Designing a minibinder against a DUF4124 domain-containing protein

A tyrosine projects from a strand of the target, offering a binder an aromatic ring to cover and a hydroxyl to pair with. It belongs to a DUF4124 domain-containing protein from Pseudomonadota, where the binding site extends across several strands, along a loop and onto a helix. Every structure and outcome here is computed, and none comes from a binding experiment.

Target sequence: MRHTTHPSATACLLIRLRLLRRVLAAAGLGWALAATPAERTLYKSVLTDGRVVYGDAPDPRARSNQKISVEVHPPDAAETEAALRALAMTRQQLLRDAEARAARLRQIERQIVAAYADLQAAEAERESGVAVQQGDRQGRRFSAAYLQRQRTLEASALQLRRSLDALLRERSALL

Starting binder, 66 residues: MKIILELLEEAEEEEIENLIFALIKIYDEAKDPDAVQHLYEIAKEVESMSKEEKIEIIKKFIEENQ

Predicted starting complex, target first:
Amino acid sequence: MRHTTHPSATACLLIRLRLLRRVLAAAGLGWALAATPAERTLYKSVLTDGRVVYGDAPDPRARSNQKISVEVHPPDAAETEAALRALAMTRQQLLRDAEARAARLRQIERQIVAAYADLQAAEAERESGVAVQQGDRQGRRFSAAYLQRQRTLEASALQLRRSLDALLRERSALL
Amino acid sequence: MKIILELLEEAEEEEIENLIFALIKIYDEAKDPDAVQHLYEIAKEVESMSKEEKIEIIKKFIEENQ
């Protein structure tokens, strides 16, 4: 996601909630004055690559635009103040949720770095443990102790891989 | 808003999310905070929804606000 200004802490959190950040920024600037007429225009713009973008104005990059009428029903003045307070509370809740999501992502990223390091160390230990040492053979066979060591080293690496995969799945769900 | 229901039948998932943003801007500029409130709740929920669920929740919003 591209950004053109120095972000504050709030702007950083807004960048990390893809759709909601764009929504909050746009809506936060719009509340200034009294009710307006009941009909508005939505534009469907088809870009040169075929993608469709909707907005309140024709997209200057579009090869075609379709004008769509939208009816709106603003509440009366008494209801407007209560609705604006409820909307402000919702915006604050969305910001708190964005902060919590960002904090969880930072924690998961730290955990992924640590899990990867642990996995690399476990894989290195497993590789060195494959080398046959004194007493690892009893005749033509590997000893039970050698085989158990191999199973233990393999189980440790597998457990760490599963832990890393779980963290990667959680990160993907939060993105 | 009957035209918007037609658009949903042909929409790709990215278009559906972009449509939610456009509706929020339109209702915000029209000073309809109840609709904006509802659209914020929808926007929060759709990040975890399938395409079909996104279409359905927007259809319900459109039907309720006409």
């Amino acid at each position: 996601m591209r950004h053109t200004t120095h972000p504050s802490a709030t702007a950083c959190l807004l960048i990390r909630l893809r759709l909601l950040r764009r929504v909050l920024a746009a809506a936060g600037l719009g509340w200034a004055l009294a009710a307006t007429p009941a009909e508005r225009t939505l534009y469907k713009s088809v870009l040169t690559d075929g993608r469709v973008v909707y907005g309140d104005a024709p997209d200057p990059r579009a090869r075609s635009n379709q004008k769509i009428s939208v009816e709106v029903h603003p509440p009366d003045a008494a209801e407007t103040e209560a609705a604006l307070r409820a909307l402000a509370m919702t915006r604050q809740q969305l910001l708190r949720d964005a902060e919590a999501r960002a904090a969880r992502l930072r924690q998961i990223e730290r955990q992924i770095v640590a899990a990867y390091a642990d996995l690399q160390a476990a894989e290195a230990e497993r590789e060195s443990g494959v080398a046959v040492q004194q007493g690892d053979r009893q005749g033509r066979r590997f000893s039970a102790a050698y085989l158990q060591r191999q199973r233990t080293l393999e189980a440790s690496a597998l457990q760490l891989r599963r832990s890393l995969d779980a963290l990667l799945r959680e990160r993907s769900a939060l993105l | 808003m009957k035209i918007i229901l037609e658009l949903l039948e042909e929409a790709e998932e990215e278009e559906i999310e972009n449509l939610i943003f456009a509706l929020i801007k339109i209702y915000d500029e029209a000073k309809d905070p109840d609709a904006v409130q509802h659209l914020y709740e929808i926007a929060k929920e759709v990040e975890s929804m399938s395409k079909e669920e996104k279409i359905e929740i927007i259809k319900k919003f459109i039907e309720e606000n006409q």

That tyrosine is target Y54. The binder's first helix lies near it and target I68, the second runs across it toward target V70 and V72, and the third meets the target helix bearing L87, T90 and L94. Each design makes one or more swaps in the baseline, the best binder so far. Swaps always name binder residues.

The first design combines E15D, Y27F and E29H in helix 2. E15 rests on target V52, while Y27 covers target V70 and V72 and hydrogen bonds to the E71 backbone. E29 makes a backbone hydrogen bond to target R40 and lies near the like-charged D56. The design ranks worse and is dropped. Its placement is uncertain, though losing the Y27 hydroxyl or shortening E15 may outweigh any relief of charge repulsion.

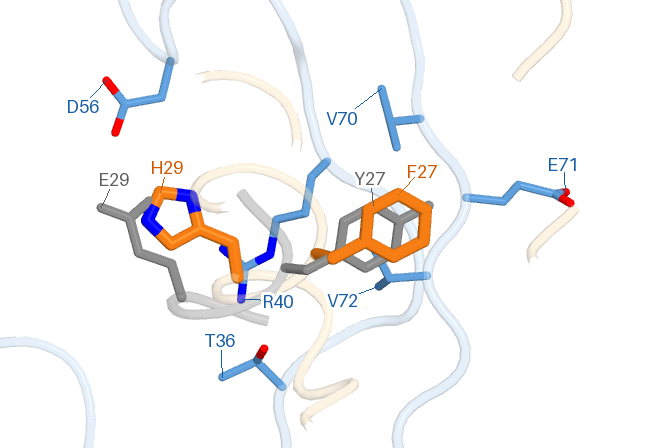
E29H and Y27F near target R40, D56, V70 and E71, with old side chains gray, new ones orange and target residues blue. Here and below, any dashes link polar atoms that lie close in one sampled model; a bond that most other predictions lack is treated as absent in the text.

L7I alters a helix 1 leucine that touches target K44 and Y54. Predicted affinity is far higher, and this becomes the baseline. I7 now spans target Y54 and I68. Binder M1 moves from target V70 to K67 and I68, binder K2 pairs backbones with target K67, and binder F21 leaves target R22 and V23. Isoleucine branches closer to the backbone than leucine, a shape that probably fits better between the two strand residues.

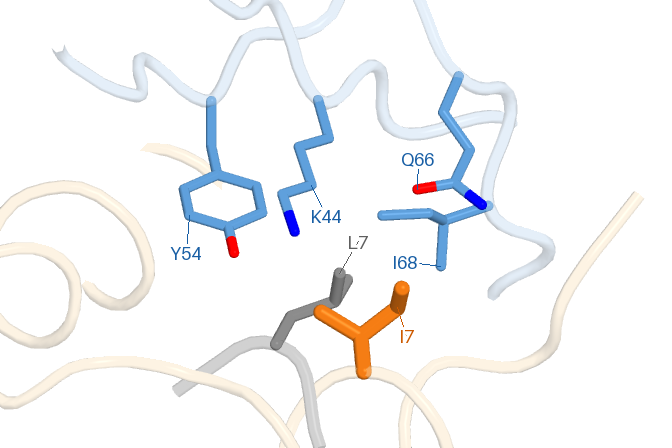
L7I beside target K44, Y54 and I68.

L19A and A30I change helix 2, where L19 lies against target Y54 and A30 against target V72. The calculation strongly disfavors the pair and yields no reliable complex. One swap removes hydrophobic cover from the ring and the other adds bulk where a methyl group fits, so either a gap or crowding could be responsible.

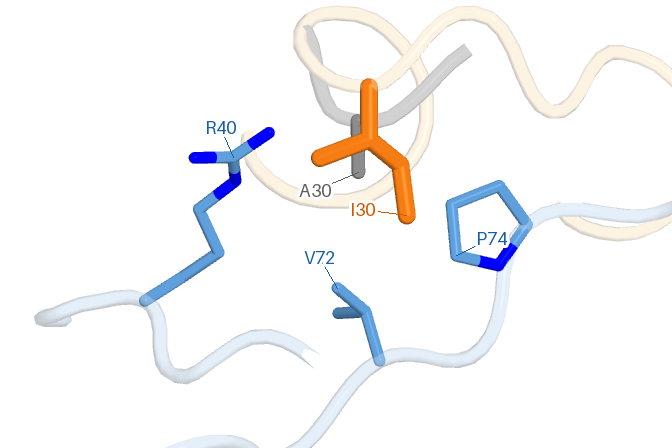
A30I near target R40, V72 and P74.

Next come E17Q in helix 2 and Q37H in helix 3. E17 only grazes target H6, whereas Q37 touches and hydrogen bonds to target T90. The design ranks far worse. Q17 has no lasting partner, and H37 lies on target L87 and T90 without the hydrogen bond. The binder shifts, and its D28 loses a salt bridge to target R91. These polar losses may outweigh a new backbone bond between binder I4 and target S69.

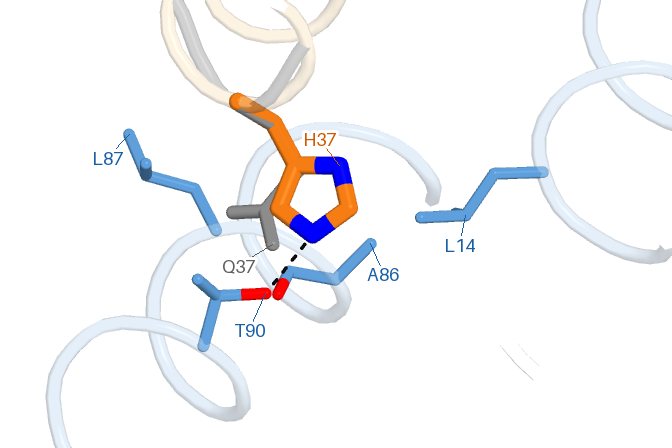
Q37H beside target A86, L87 and T90.

L23M, I26K and D28I all fall in helix 2. L23 brushes target L42 and V70, I26 contacts target R40, D56 and V70, and D28 pairs with target R91. Predicted affinity is much lower. No dependable structure emerges, but the chemistry suggests two problems: lysine brings positive charge near target R40, and isoleucine cannot form the salt bridge.

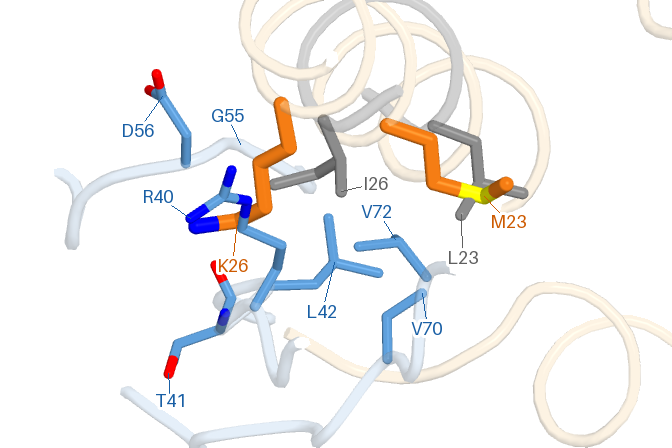
I26K and L23M among target R40, L42, D56 and V70.

Another design joins N18I, Y40D and Q66N. In helix 2, N18 touches target V53 and hydrogen bonds to the Y54 backbone. In helix 3, Y40 covers target L87, T90, R91 and L94, while the terminal Q66 skims target E71 and H73. The combination ranks far worse, with its position unresolved. Losing the N18 amide or the broad Y40 ring seems more costly than shortening Q66, although the effects cannot be separated.

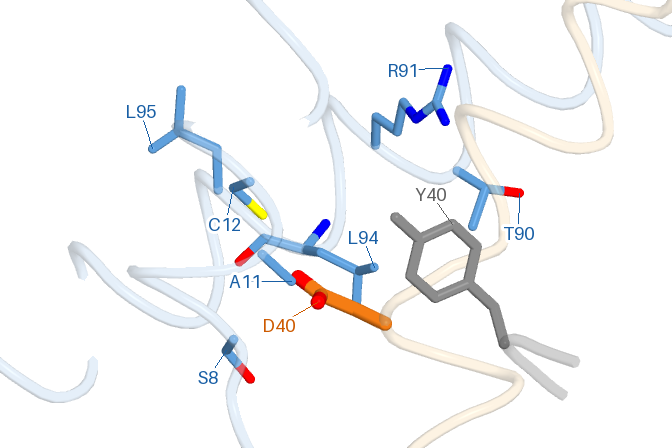
Y40D facing target T90, R91 and L94.

M1Y, D32Y and E47N are spread along the binder. M1 lies along target K67, I68 and S69, the loop residue D32 meets target P75, and E47 in helix 3 has no consistent partner. The calculation heavily disfavors this set. Two bulky rings may be hard to accommodate, but there is no trustworthy model to show it.

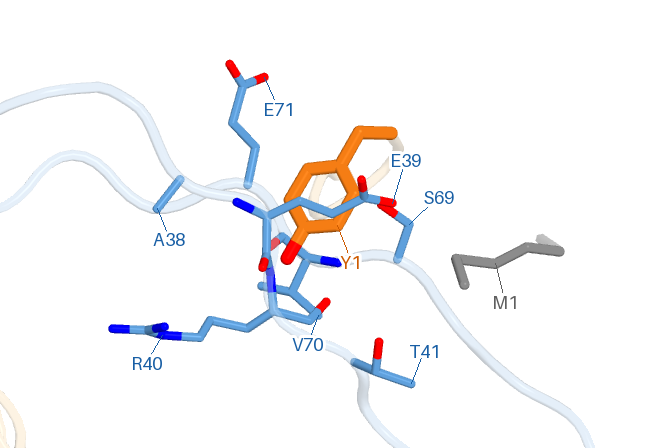
M1Y near target T41, S69 and V70.

K25H comes with D32A and D34A. K25 in helix 2 forms a salt bridge with target D56, D32 touches target P75, and D34 in helix 3 just reaches target A83. Predicted affinity is lower. H25 keeps a hydrogen bond to target D56, and both alanines make only glancing contact. Histidine is mostly uncharged, so the lost ion pair is a plausible cause, even though binder E15 gains one with target K44.

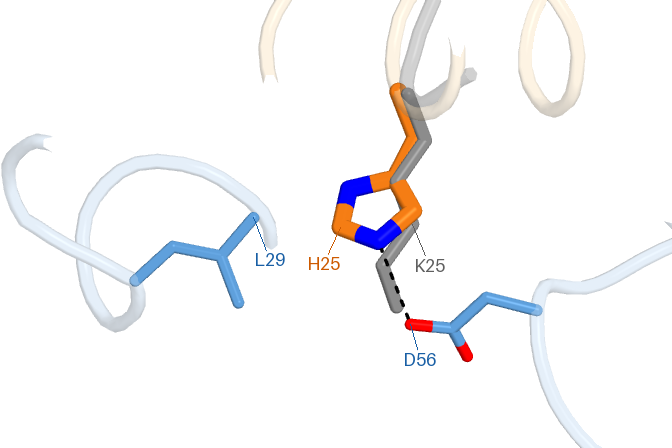
K25H with target L29 and D56.

M1I and K25G revisit the methionine beside target K67 to S69 and the lysine paired with target D56. This design ranks far worse and cannot be placed with confidence. Glycine removes the charge and tends to destabilize helices, making it a reasonable suspect, though M1I may contribute.

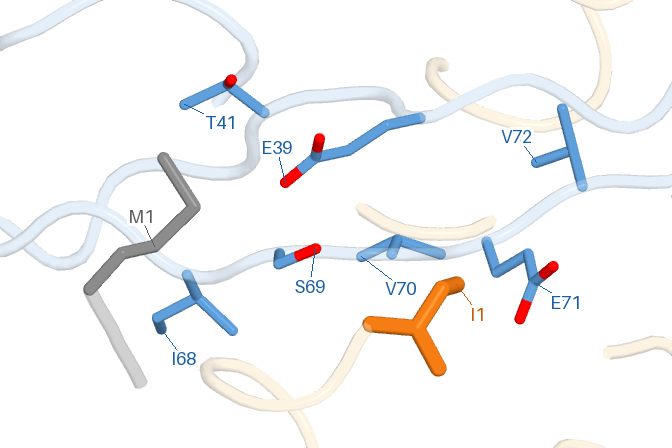
M1I near target I68, S69 and V70.

I3D puts an acid in helix 1, where I3 lightly touches target I68 and S69. Predicted affinity is essentially unchanged, and the baseline still carries only L7I. D3 makes the same marginal contacts, with some packing rearranged along helix 2. This position probably sits too near the edge for its hydrophobicity to matter much.

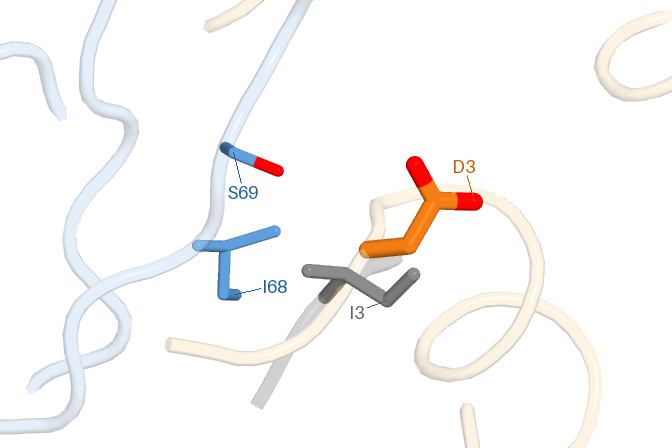
I3D beside target I68 and S69.

E15L replaces a helix 2 glutamate that rests on target V52 and Y54 and hydrogen bonds to that tyrosine. The swap is strongly disfavored by the calculation, leaving no clear binding arrangement. Leucine offers nonpolar surface but no side-chain hydrogen bond, which suggests that glutamate's polar tip matters. Its reach may matter too, since the earlier design containing E15D also ranks worse.

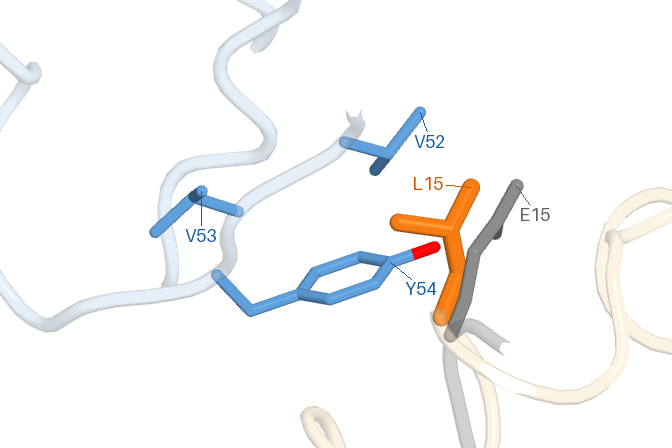
E15L beside target V52, V53 and Y54.

E29D and P33V flank the loop between helices 2 and 3. E29 sits near the negative charge of target D56, and P33 touches target A83, L84 and L87. The design ranks better, so both swaps enter the baseline. D29 remains near target D56, while V33 contacts target A83, A86 and L87. The binder shifts, giving up its M1 contacts as its L19 and I26 reach target L42 and its I3 settles on target I68. Valine may suit this nonpolar helical patch, but neither swap is tested alone.

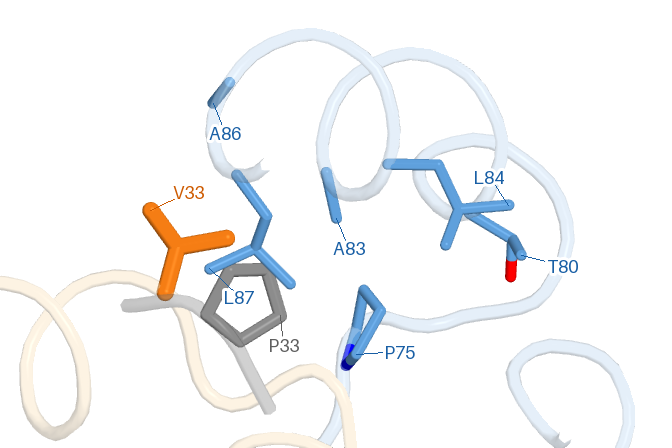
P33V among target A83, L84, A86 and L87.

K2L, I3D and D32Q follow. In this baseline, K2 in helix 1 has no stable contact, I3 rests on target I68, and D32 touches target H73 and hydrogen bonds to its backbone. Predicted affinity is higher, and all three swaps are carried forward. L2 remains unengaged, D3 eases away from target I68, and Q32 keeps the same interactions with target H73. These local contacts do not explain the gain. Elsewhere some packing is traded, and binder E15 recovers its hydrogen bond to target Y54, which may help.

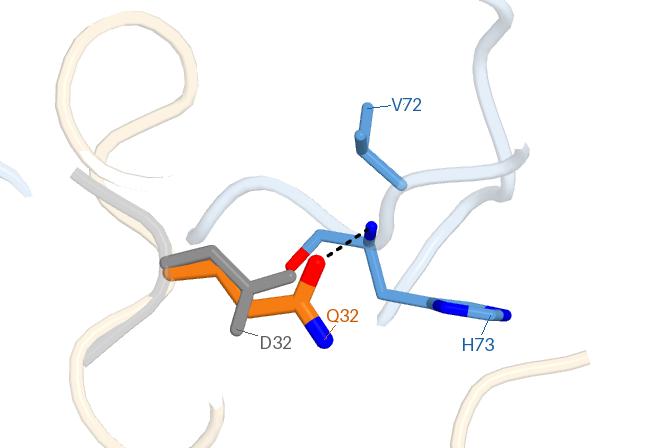
D32Q beside target V72 and H73.

In E13D, K31G and K54A, only the loop residue K31 starts with steady contacts, lying against target P75, T80 and L84. E13 is in helix 2 and K54 in helix 4. The design ranks far worse. G31 scarcely reaches target P75, and the other two stay unengaged. Binder E15, Y27 and D28 also lose their polar links to target Y54, E71 and R91. Removing lysine's long side chain and loosening the loop may unsettle the wider interface.

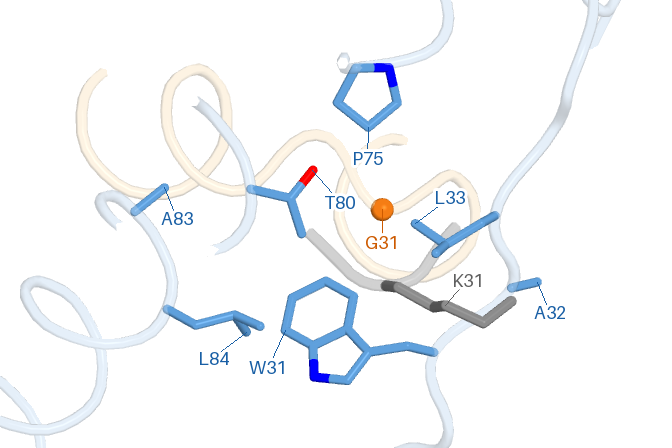
K31G near target P75, T80 and L84.

Y40E exchanges the helix 3 ring that now covers target T90 and L94 for an acid. Predicted affinity is far lower, and no convincing complex forms in the model. This swap stands alone and agrees with the earlier design containing Y40D. A carboxylate is probably a poor substitute for a broad ring against the target's leucine.

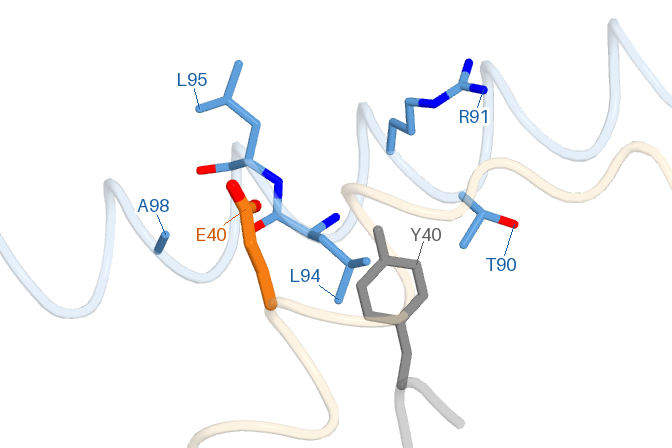
Y40E facing target T90, R91 and L94.

D28L in helix 2 is combined with V36R and E45L in helix 3. D28 pairs with target R91, V36 touches target L87, and E45 has no regular partner. The calculation strongly disfavors the design and leaves its contacts uncertain. A lost salt bridge and a large charged group on a hydrophobic patch are both plausible costs.

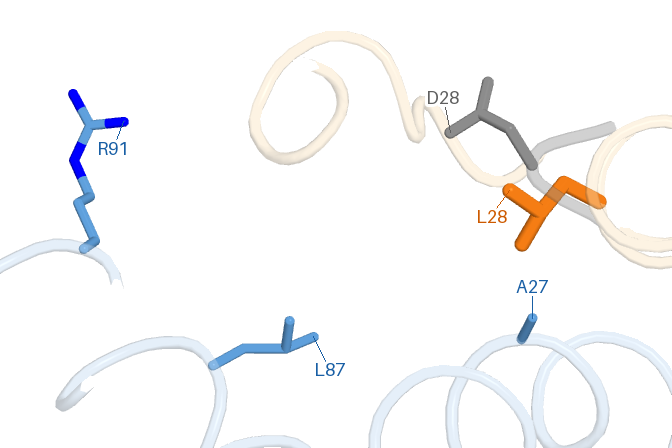
D28L near target A27, L87 and R91.

Q32T and D34Y sit where the loop enters helix 3. Q32 hydrogen bonds to the backbone of target H73, while D34 makes no persistent contact. The design ranks far worse, without a reliable placement. Threonine may present its hydrogen-bonding group poorly, or the tyrosine may crowd the junction and remove an acid that steadies the start of the helix.

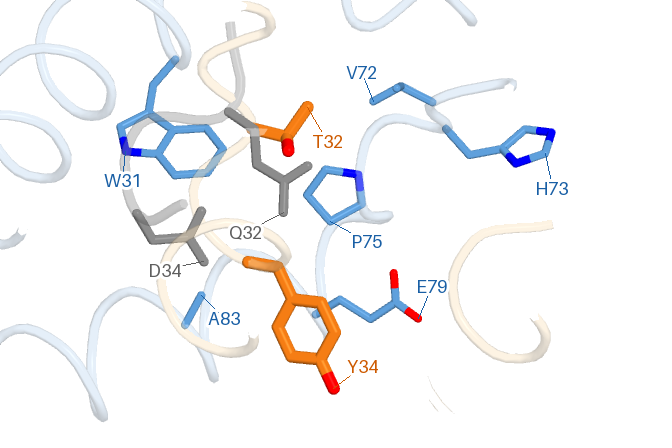
Q32T and D34Y near target H73, P75 and A83.

The best design overall carries K2L, I3D, L7I, E29D, D32Q and P33V. It ranks far better than the start, and its interface is predicted with confidence.

Final sequence: MLDILEILEEAEEEEIENLIFALIKIYDDAKQVDAVQHLYEIAKEVESMSKEEKIEIIKKFIEENQ

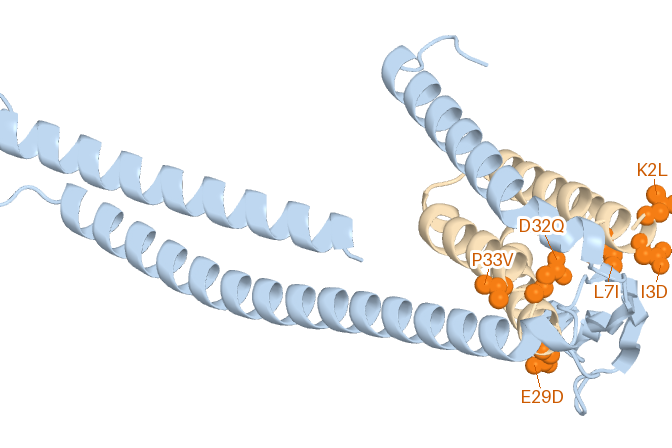
The final complex, with the target pale blue, the binder pale orange and side chains that differ from the start as orange spheres.

The predictions favor a binder that surrounds target Y54 with both nonpolar and polar groups. Isoleucine at binder position 7 bridges that ring and target I68, binder L19 and A22 add cover, and binder E15 and N18 supply hydrogen bonds. Along helix 2, I26, Y27 and a small A30 fit the surface around target V70 and V72, while binder K25 and D28 complement the charges of target D56 and R91. In the binder's loop, the preferred design has a long side chain at 31 and glutamine at 32. Against the target helix, it presents valines at 33 and 36, a hydrogen-bonding Q37 and an aromatic Y40.

Single swaps give the firmest support to binder I7, E15 and Y40, and show that position 3 tolerates an acid. The other preferences rest on grouped swaps and modelled contacts. The calculations argue against leucine at 15 and acid at 40 and, less directly, against glycine at 25 or 31, breaking either salt bridge, and putting charge where the binder meets the target's nonpolar patches.